Design review of an antibody Fv against the microcephalin BRCT domain

The target is the BRCT domain of human microcephalin: MAAPILKDVVAYVEVWSSNGTENYSKTFTTQLVDMGAKVSKTFNKQVTHVIFKDGYQSTWDKAQKRGVKLVSVLWVEKCRTAGAHIDESLFPA

The starting Fv, numbered sequentially along each chain (H: heavy, L: light, target residues unprefixed): VH: EVQLVQSGAEVKKPGESLKISCKGSGYSFPKNYIGWVRQMPGKGLEWMGIIDPHESDTRYSPSFQGQVTISADKSITTAYLQWSSLKASDTAMYYCARTGPSYGQYVFDLWGQGTLVTVSS VL: DIVMTQTPLSSPVTLGQPASISCRSSQSLVYQYGKNALSWLQQRPGQPPRLLIYEASNRFSGVPDRFSGSGAGTDFTLKISRVEAEDVGVYYCMQSLQEPLTFGGGTKVEIK

In silico complex, binder last:
Amino acid sequence: MAAPILKDVVAYVEVWSSNGTENYSKTFTTQLVDMGAKVSKTFNKQVTHVIFKDGYQSTWDKAQKRGVKLVSVLWVEKCRTAGAHIDESLFPA
Amino acid sequence: EVQLVQSGAEVKKPGESLKISCKGSGYSFPKNYIGWVRQMPGKGLEWMGIIDPHESDTRYSPSFQGQVTISADKSITTAYLQWSSLKASDTAMYYCARTGPSYGQYVFDLWGQGTLVTVSS
Amino acid sequence: DIVMTQTPLSSPVTLGQPASISCRSSQSLVYQYGKNALSWLQQRPGQPPRLLIYEASNRFSGVPDRFSGSGAGTDFTLKISRVEAEDVGVYYCMQSLQEPLTFGGGTKVEIK
């Protein structure tokens, strides 16, 4: 039985293709919700995690300034495959 | 294909205005900051300031605050560095460079070819 | 402002021999997950700067593996394991932890 392994996570997702033409954020939103995370449409004060790939530099800077956990898409995949909340420092953005 | 192309060299007199440009191509221009760097003849590099084209947020080094204007027009993927009244001490090479968020905090992974500005009587 | 101090000012090197460049910051450059906000740039004669190393130790794409970066906190080193003629130029460290962004004074690498 999988517990909601990310139940305390409030995620903001900014995942783009390298050329900036495709937004993949919806795919990762579905995966995060399936693991029990909340996904915010805005980068508000409740956000604990930013899932980041080729997003806006301003999002990166705001996350760093607030001390929000800035993680790669690989962190999401590793949480899913392990069935556990993986240490964010292993998969930085 | 991914590049920053700067406007050509300028020869000016003290007191004249100048606006030089930096056109980005091959990438999503609003996602990256554009920074401007001065290199005086025979000297090192000096950060002048940076612009976020997405939010139109501009920040300056204290040494350059009030001395230049940094701006961008994202519809033509171009950043600008501008003087209202040039001084002989503005004679330098000026580079633009973009940040790449995939490489960490303010990592300048792409540089323009430079614009030489010469200010003399 | 974070002061960046580079040594040596000039590094004449015999072709094929190593070069080592030191960069020290007036305060720690550590940020999230133990990363360091330190880049190394190369400027060949008559050319714009180019990125060699980011986050103290990560080689940028297309940079030969003879270039390596190391260090953390306030002390950083760029090494060239075997200097080639194309490595002639000035090398700068740059901190990007806080504004204003600041550079070291540069180290000129030249063939003796």
């Amino acid at each position: 039985m999988a517990a909601p392994i990310l139940k305390d996570v409030v995620a903001y997702v900014e995942v783009w293709s390298s050329n900036g033409t495709e937004n993949y954020s919806k795919t990762f939103t579905t995966q995060l919700v399936d693991m029990g995370a909340k996904v915010s449409k805005t980068f508000n004060k409740q956000v604990t995690h930013v899932i980041f790939k080729d997003g806006y530099q301003s999002t990166w800077d705001k996350a760093q300034k607030r001390g929000v956990k800035l993680v790669s898409v690989l962190w999401v995949e590793k949480c899913r495959t392990a069935g556990a909340h993986i240490d964010e420092s292993l998969f930085p953005a | 294909e991914v590049q920053l192309v700067q406007s050509g060299a300028e020869v000016k007199k003290p007191g004249e205005s100048l606006k030089i440009s930096c056109k980005g191509s091959g990438y999503s221009f609003p996602k990256n900051y554009i920074g401007w760097v001065r290199q005086m003849p025979g000297k090192g590099l000096e950060w002048m300031g940076i612009i976020d084209p997405h939010e139109s947020d501009t920040r300056y080094s204290p040494s350059f605050q009030g001395q230049v204007t940094i701006s961008a027009d994202k519809s033509i993927t171009t950043a600008y560095l501008q003087w209202s009244s040039l001084k002989a001490s503005d004679t330098a090479m000026y580079y633009c460079a973009r940040t790449g968020p995939s490489y960490g905090q303010y990592v300048f992974d792409l540089w323009g070819q430079g614009t030489l500005v010469t200010v003399s009587s | 402002d974070i002061v960046m101090t580079q040594t040596p000012l000039s590094s004449p090197v015999t072709l094929g021999q190593p070069a080592s460049i030191s960069c020290r910051s007036s305060q720690s450059l550590v940020y999230q997950y133990g990363k360091n906000a330190l880049s190394w740039l190369q400027q060949r004669p008559g050319q714009p700067p180019r990125l060699l190393i980011y986050e103290a130790s990560n080689r940028f794409s297309g940079v030969p593996d003879r270039f390596s970066g190391s260090g953390a906190g306030t002390d950083f080193t760029l090494k060239i394991s075997r200097v080639e003629a194309e490595d002639v130029g000035v090398y700068y460290c740059m901190q990007s932890l806080q504004e204003p962004l600041t550079f070291g004074g540069g180290t000129k690498v030249e063939i003796k």

All structures and effects on binding here are computed, not measured, and may be mistaken.

1. With H:Pro30Ala + H:Gly100Lys, engagement with the target likely remains steady. In CDR-H1, alanine grazes Tyr56 just as proline does. The new CDR-H3 lysine only brushes Asp54 and Gln57, forming no salt bridge. H:Ser102 loses its hydrogen bond to Asp54 and L:Lys35 lets go of Pro92 and Ala93, apparently at little net cost. The starting design remains the incumbent.

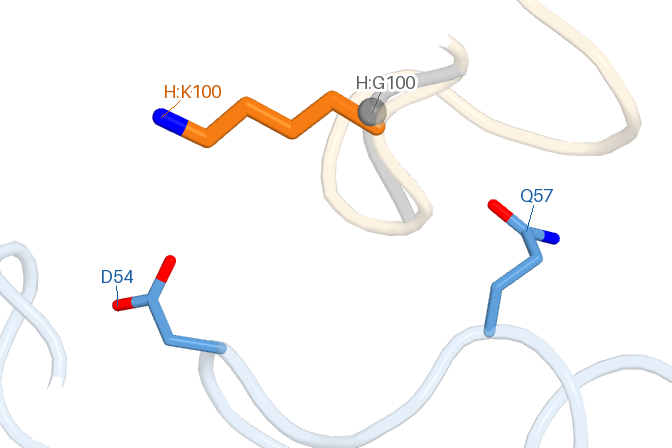
H:Gly100Lys is shown near Asp54 and Gln57, with the old side chain gray, the new one orange and target residues blue. Only one of the repeated predictions is pictured each time, with dashes for its possible hydrogen bonds; the description keeps to bonds found in a majority of the models.

2. The next mutant is H:Gly104His + L:Tyr33Thr. Predicted verdict: gain. In CDR-H3, histidine lays a ring against Trp60, which glycine scarcely reaches. In CDR-L1, threonine gives up the tyrosine's contacts with Leu70, Glu88, Ser89 and Pro92. The binder shifts, and H:Tyr103 settles against Phe52 and bonds to the Gly55 backbone, while hydrogen bonds to Ser58, Asp54 and Val68 disappear. Better seating of CDR-H3 may outweigh these losses, though neither swap can be credited alone. Both carry forward.

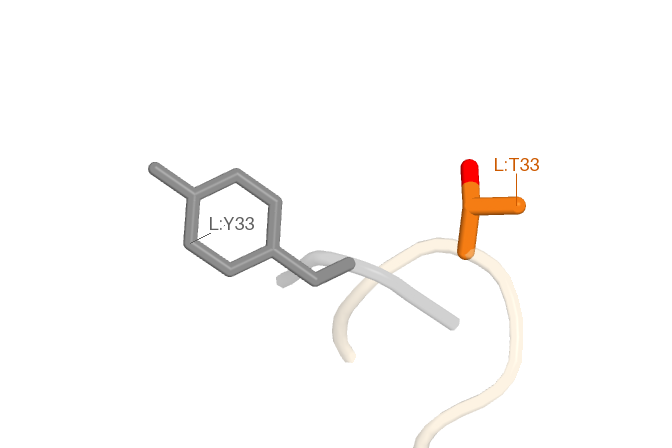
L:Tyr33Thr is shown with the old binder laid onto the new pose and no target residue close enough to draw.

3. With H:Tyr103Trp + L:Thr33Tyr, the binder's predicted hold on the target loosens. The larger CDR-H3 ring keeps Phe52, Gly55 and Trp60 and reaches Asp54, but loses the tyrosine's Gln57 contacts and its hydrogen bond to Gly55. H:His104 leaves Trp60 and bonds to Gln57 through its backbone. The restored L:Tyr33 meets Ser89 and Pro92, and L:Gln32 engages Gln64, seemingly too little to compensate. The incumbent stays.

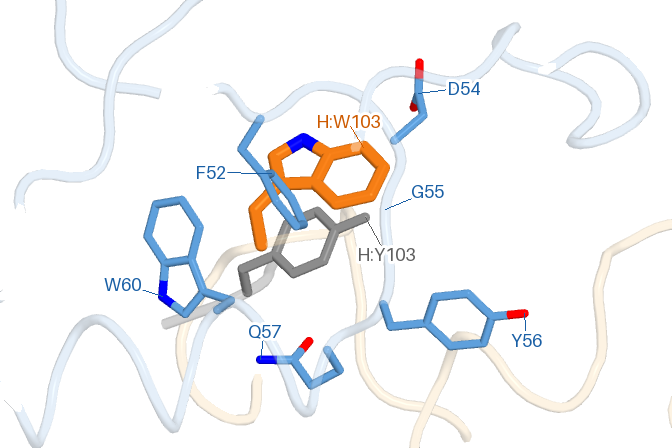
H:Tyr103Trp is shown among Phe52, Asp54, Gly55, Gln57 and Trp60.

4. H:Tyr33Leu + H:His54Trp is predicted to weaken binding greatly. In the incumbent, H:Tyr33 of CDR-H1 lies against Gln57, Ser58 and Asp61 on a target helix and hydrogen-bonds to Asp61, while H:His54 of CDR-H2 rests on Tyr56. Leucine cannot supply that bond, and tryptophan may be too bulky. The mutant cannot be placed reliably on the target, so both explanations are conjecture. Neither swap is kept.

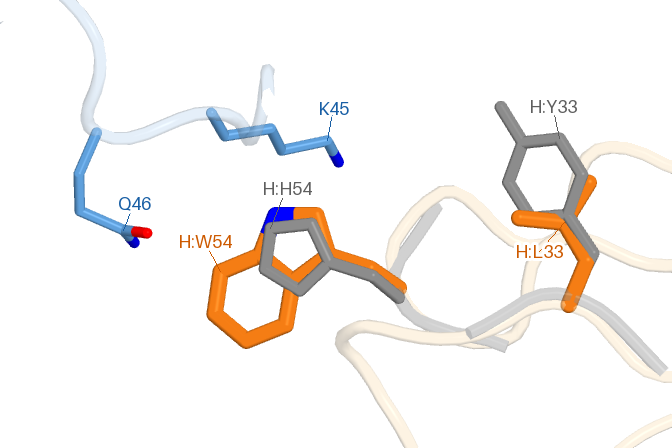
H:Tyr33Leu + H:His54Trp is shown with Lys45 and Gln46, the old binder laid onto the new pose.

5. The binder with H:Asn32Arg + H:Ser102Thr + H:Tyr103Trp + L:Asn36Gln should bind about as avidly as the incumbent. H:32 in CDR-H1 and L:36 in CDR-L1 make no lasting target contact before or after, and H:102 loses only a faint touch on Gln57. Tryptophan keeps Gln57 and Trp60 but not Phe52 or Gly55, and H:Lys31 loses its bond to the Asp54 backbone. The contacts do not explain why these losses cost so little. The incumbent stands.

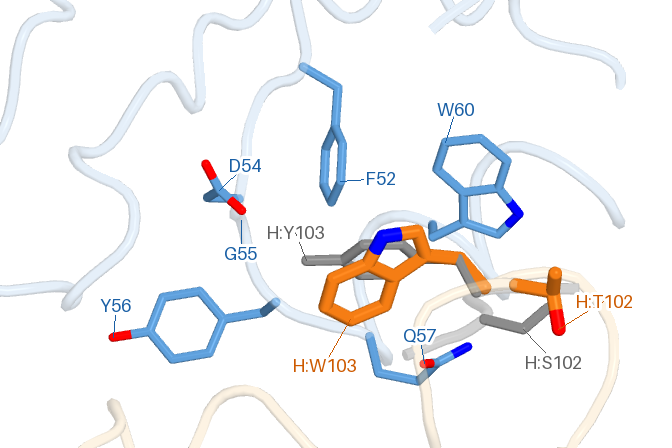
H:Tyr103Trp + H:Ser102Thr is shown with Phe52, Gly55, Gln57 and Trp60.

6. With H:Thr99Val + H:Ser102Thr + H:His104Ser + H:Tyr106Gly, all in CDR-H3, binding is expected to fall far below the incumbent's. Serine drops the histidine's packing against Trp60, while valine and glycine lose light touches on Gln57 and Asp61, respectively. H:Tyr33 no longer presses against Asp61, nor H:Tyr103 against Gly55. H:Thr102 gains hydrogen bonds to Gln57 and Trp60, which suggests that added polar contacts are a poor substitute for ring packing here. The mutant is dropped.

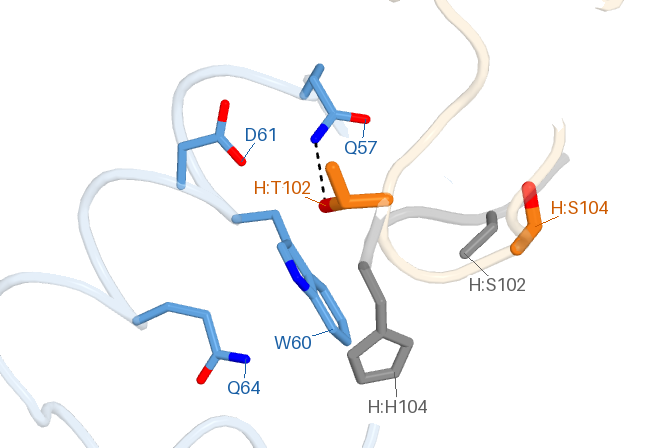
H:Ser102Thr + H:His104Ser is shown with Gln57, Trp60, Asp61 and Gln64.

7. The H:Tyr106Asn + L:Thr33Tyr mutant's engagement with the target likely fades. Asparagine skims Gln57 and Asp61, much as tyrosine skims Asp61, and L:Tyr33 returns to Glu88, Ser89 and Pro92. The pose moves: H:Ser102 picks up Phe52 and Asp54, but H:Tyr103 loses Gly55 and its backbone bond to Gln57. As in mutant 3, light-chain gains accompany a disturbed CDR-H3, which may matter more. The incumbent is retained.

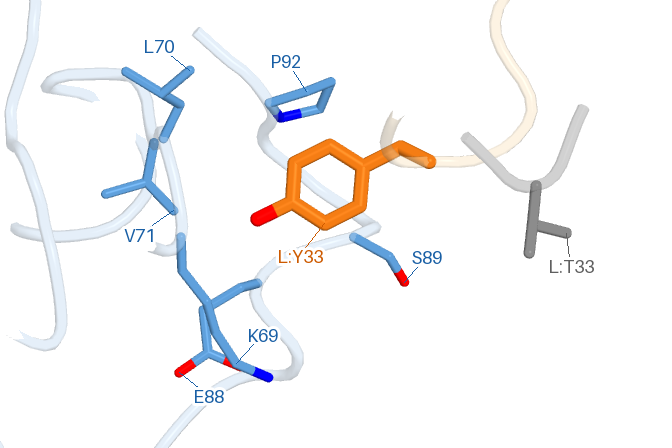
L:Thr33Tyr is shown with Leu70, Glu88, Ser89 and Pro92, the old binder laid onto the new pose.

8. Next comes H:Asn32Arg + H:Tyr103Trp + L:Thr33Tyr + L:Gln98Lys. Predicted verdict: gain. Tryptophan trades the tyrosine's Gly55 contacts for Asp54 while keeping Phe52 and the backbone bonds to Gln57 and Trp60, and H:Tyr106 now leans on Gln57. The other swapped positions, including L:98 in CDR-L3, have no persistent contact before or after. Only H:Arg32 and L:Lys98 separate this mutant from mutant 3, so that pair seems to help indirectly, perhaps through charge or loop shape. All four swaps enter the incumbent.

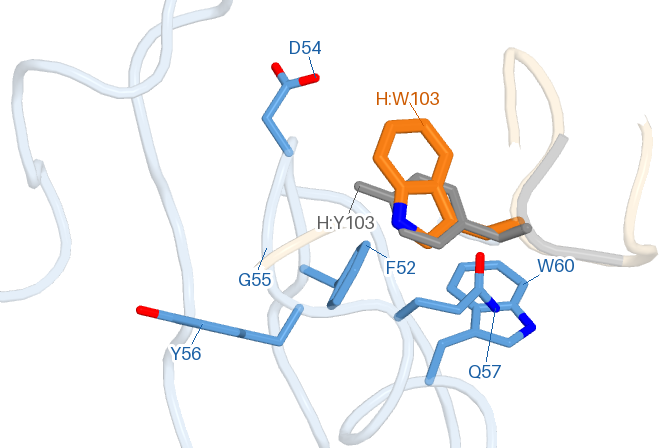
H:Tyr103Trp is shown beside Phe52, Asp54, Gln57 and Trp60.

9. With H:Pro30Ala + H:Ser102Thr, the modelled hold on the target tightens slightly. Old and new residues alike make only glancing contact, H:30 with Tyr56 and H:102 with Gln57. Farther off, L:Gln32 gains a hydrogen bond to Gln64. The local contacts offer no explanation, and each swap has already appeared in a neutral mutant. Both carry forward.

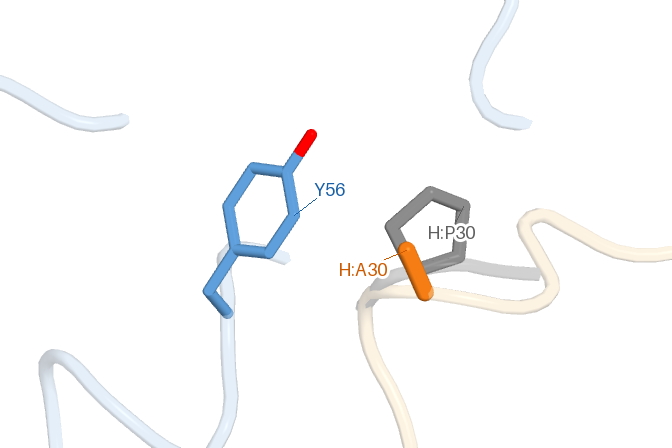
H:Pro30Ala is shown next to Tyr56.

10. H:Gln105Gly + H:Tyr106Asn sharply weakens predicted binding. In this incumbent, H:Tyr106 lies against Gln57 and Asp61 and hydrogen-bonds to Asp61, while H:Gln105 has no stable contact. Asparagine, the glycine backbone and H:Thr99 all bond to Gln57 in the mutant, but H:Trp103 loses Gln57 and the bond it makes to the Gly55 backbone in the incumbent. New hydrogen bonds again seem unable to replace a ring, and glycine may also slacken the loop. Neither swap is kept.

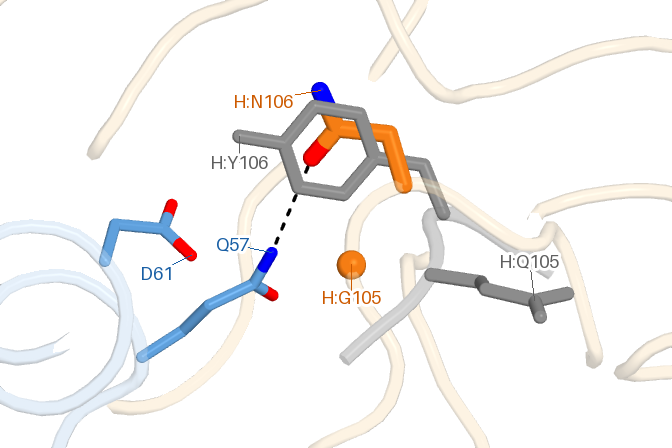
H:Tyr106Asn + H:Gln105Gly is shown with Gln57 and Asp61.

11. The binder with H:Gly100Lys + H:Gln105Gly + H:Tyr106Asn + L:Gln32Thr should bind less avidly than the incumbent. Asparagine again exchanges the tyrosine's contacts for a bond to Gln57, lysine merely brushes Gln57, and the shorter L:Thr32 loses the bond to Gln64. H:Trp103 comes away from Phe52, Asp54 and Gly55. New packing of H:Pro101 against Gln57 and Trp60 may soften the loss, but the incumbent stays.

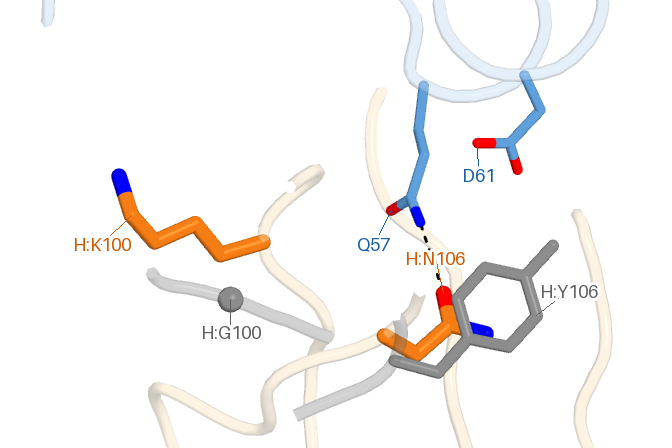
H:Tyr106Asn + H:Gly100Lys is shown with Gln57 and Asp61.

12. With H:Lys31Met + H:Thr102Tyr, binding is expected to drop steeply relative to the incumbent. In CDR-H1, methionine preserves the lysine's packing against Trp16 and Tyr56 and its main-chain bond with Gln57. It adds Gly20, but loses Gly55 and the bond to the Asp54 backbone. H:Tyr102 finds no lasting partner where threonine grazes Gln57, H:Tyr106 stops packing against Asp61, and L:Gln32 releases Gln64. The lysine's charged amine may matter beside this acidic residue, though the bulk at H:102 could also be responsible. The mutant is set aside.

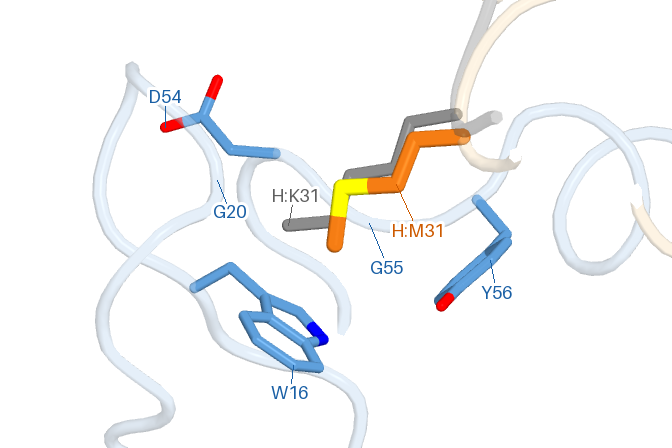
H:Lys31Met is shown among Trp16, Gly20, Asp54, Gly55 and Tyr56.

13. With H:Tyr33Ser + H:Asp52Asn + H:Glu55Gln + L:Tyr31Thr, engagement likely fades severely. Serine hardly reaches Gln57, forfeiting the tyrosine's packing along the helix and its bond to Asp61. In CDR-H2, both new amides rest against Ser58, but neutral glutamine cannot keep the salt bridge from H:Glu55 to Lys62. L:31 has no regular contact either way. Losing the ring and the charge pair plausibly explains the result, in unknown proportions. The incumbent stands.

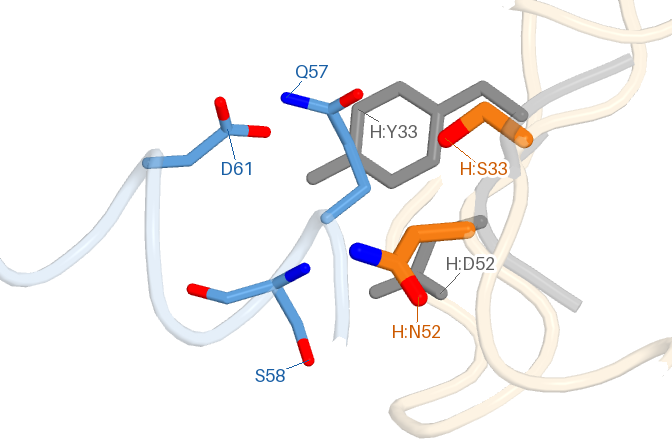
H:Tyr33Ser + H:Asp52Asn is shown with Gln57, Ser58 and Asp61.

14. H:Ala30Val + H:Asp52His is computed to weaken binding greatly. The incumbent's residues only skim the target, H:Ala30 at Tyr56 and H:Asp52 at Ser58, and the mutant yields no trustworthy pose to compare. Histidine may crowd the helix, or the acid may matter in itself, since mutant 13 also removes it. A cost from valine cannot be excluded. Neither swap is kept.

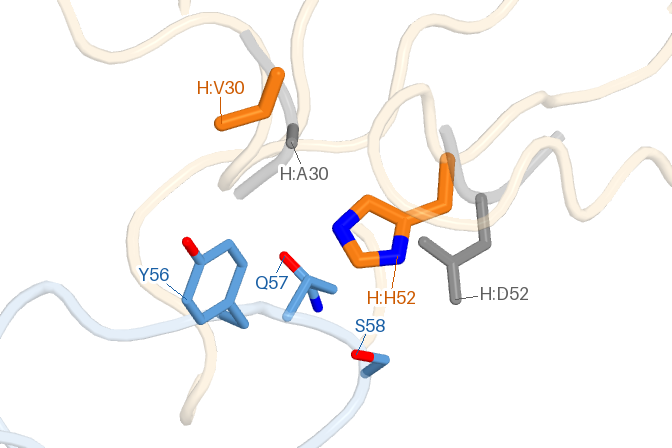
H:Asp52His + H:Ala30Val is shown with Tyr56, Gln57 and Ser58.

15. The next mutant, H:Trp103Phe + L:Tyr31Ala, leaves the predicted hold essentially unchanged. Phenylalanine covers the same patch of Phe52, Asp54, Gln57 and Trp60 and keeps the backbone bonds, while packing against Gly55 instead of bonding to it. This suggests that an aromatic ring matters more at H:103 than a side-chain donor. L:31 stays out of steady contact. The incumbent is retained.

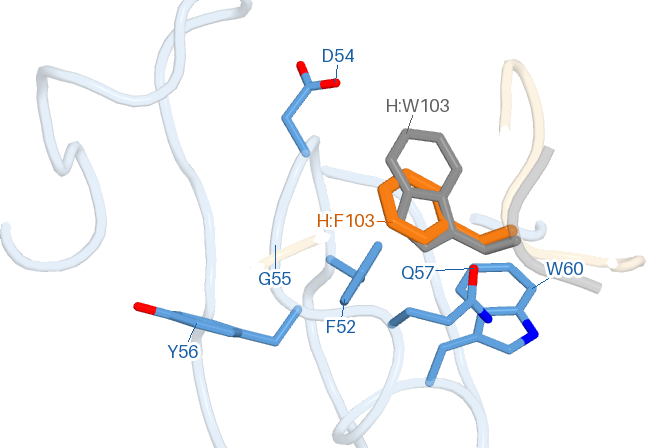
H:Trp103Phe is shown among Phe52, Asp54, Gly55, Gln57 and Trp60.

16. H:Lys31Trp + H:His54Tyr is predicted to weaken binding drastically. Both original residues lie against Tyr56, and the lysine also contacts Trp16, Asp54, Gly55 and Gln57. Larger rings may not fit around this loop, but the mutant's placement is too uncertain to show it. Each position has also been changed in an earlier mutant with a large predicted loss, so neither can be singled out. The incumbent stays.

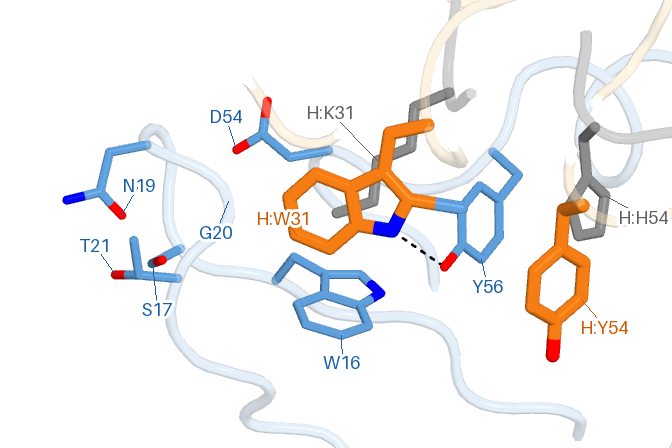
H:Lys31Trp + H:His54Tyr is shown with Trp16, Gly20, Asp54 and Tyr56.

17. The binder with H:Trp103Tyr + H:His104Gly should bind about as avidly as the incumbent. Tyrosine reproduces the tryptophan's contacts and adds packing against Gly55. Glycine keeps only a trace of the histidine's contact with Trp60, while L:Tyr33 picks up Ser89. Both swaps restore starting residues, so the tryptophan and histidine appear jointly dispensable in this background. The incumbent is unchanged.

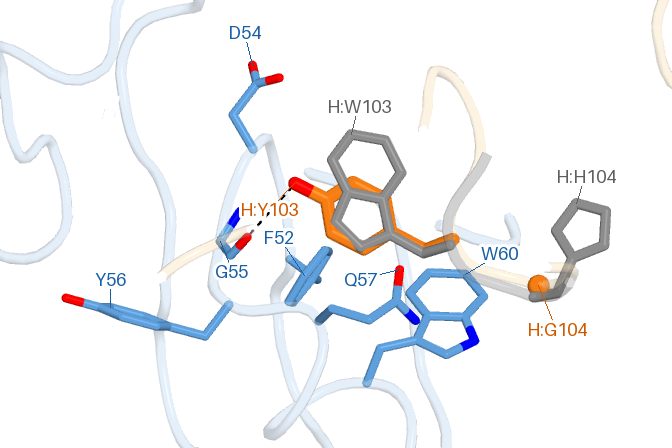
H:Trp103Tyr + H:His104Gly is shown with Phe52, Gly55, Gln57 and Trp60.

The best design overall is mutant 9: VH: EVQLVQSGAEVKKPGESLKISCKGSGYSFAKRYIGWVRQMPGKGLEWMGIIDPHESDTRYSPSFQGQVTISADKSITTAYLQWSSLKASDTAMYYCARTGPTWHQYVFDLWGQGTLVTVSS VL: DIVMTQTPLSSPVTLGQPASISCRSSQSLVYQYGKNALSWLQQRPGQPPRLLIYEASNRFSGVPDRFSGSGAGTDFTLKISRVEAEDVGVYYCMQSLKEPLTFGGGTKVEIK

It differs from the start by H:Pro30Ala + H:Asn32Arg + H:Ser102Thr + H:Tyr103Trp + H:Gly104His + L:Gln98Lys, with L:33 back at tyrosine. It is predicted to bind far better than the starting design, and its interface is modelled with confidence.

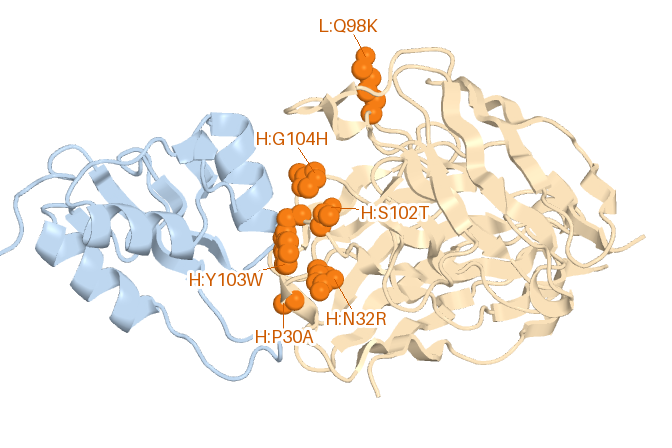
The whole final complex is shown with the target pale blue, the binder pale orange and the side chains that differ from the start as orange spheres.

The predictions favor a binder whose heavy chain grips the target's Asp54 to Tyr56 loop and the helix that follows. H:103 suits an aromatic ring against Phe52 and Trp60, with its backbone bonded to Gln57 and Trp60. Tryptophan, tyrosine and phenylalanine all serve, depending on the surrounding swaps. Tyrosines at H:33 and H:106 supply both ring packing along the helix and hydrogen bonds to Asp61. Around these, the favored residues are lysine at H:31 against Trp16 and the loop, a compact histidine at H:54 on Tyr56, glutamate at H:55 opposite Lys62, and aspartate at H:52.

The predictions are more permissive at L:31, and at H:104 in the final background. The light chain's direct role narrows to the bond from L:Gln32 to Gln64, though H:Arg32 and L:Lys98 seem worth keeping as a pair despite making no steady contact. The changes to avoid are shrinking H:Tyr33 or H:Tyr106, replacing H:Lys31, enlarging H:His54, removing the CDR-H2 acids at H:52 and H:55, and gaining hydrogen bonds or peripheral contacts at the expense of CDR-H3 packing. Every mutant combines swaps, so each of these single-position preferences remains an inference.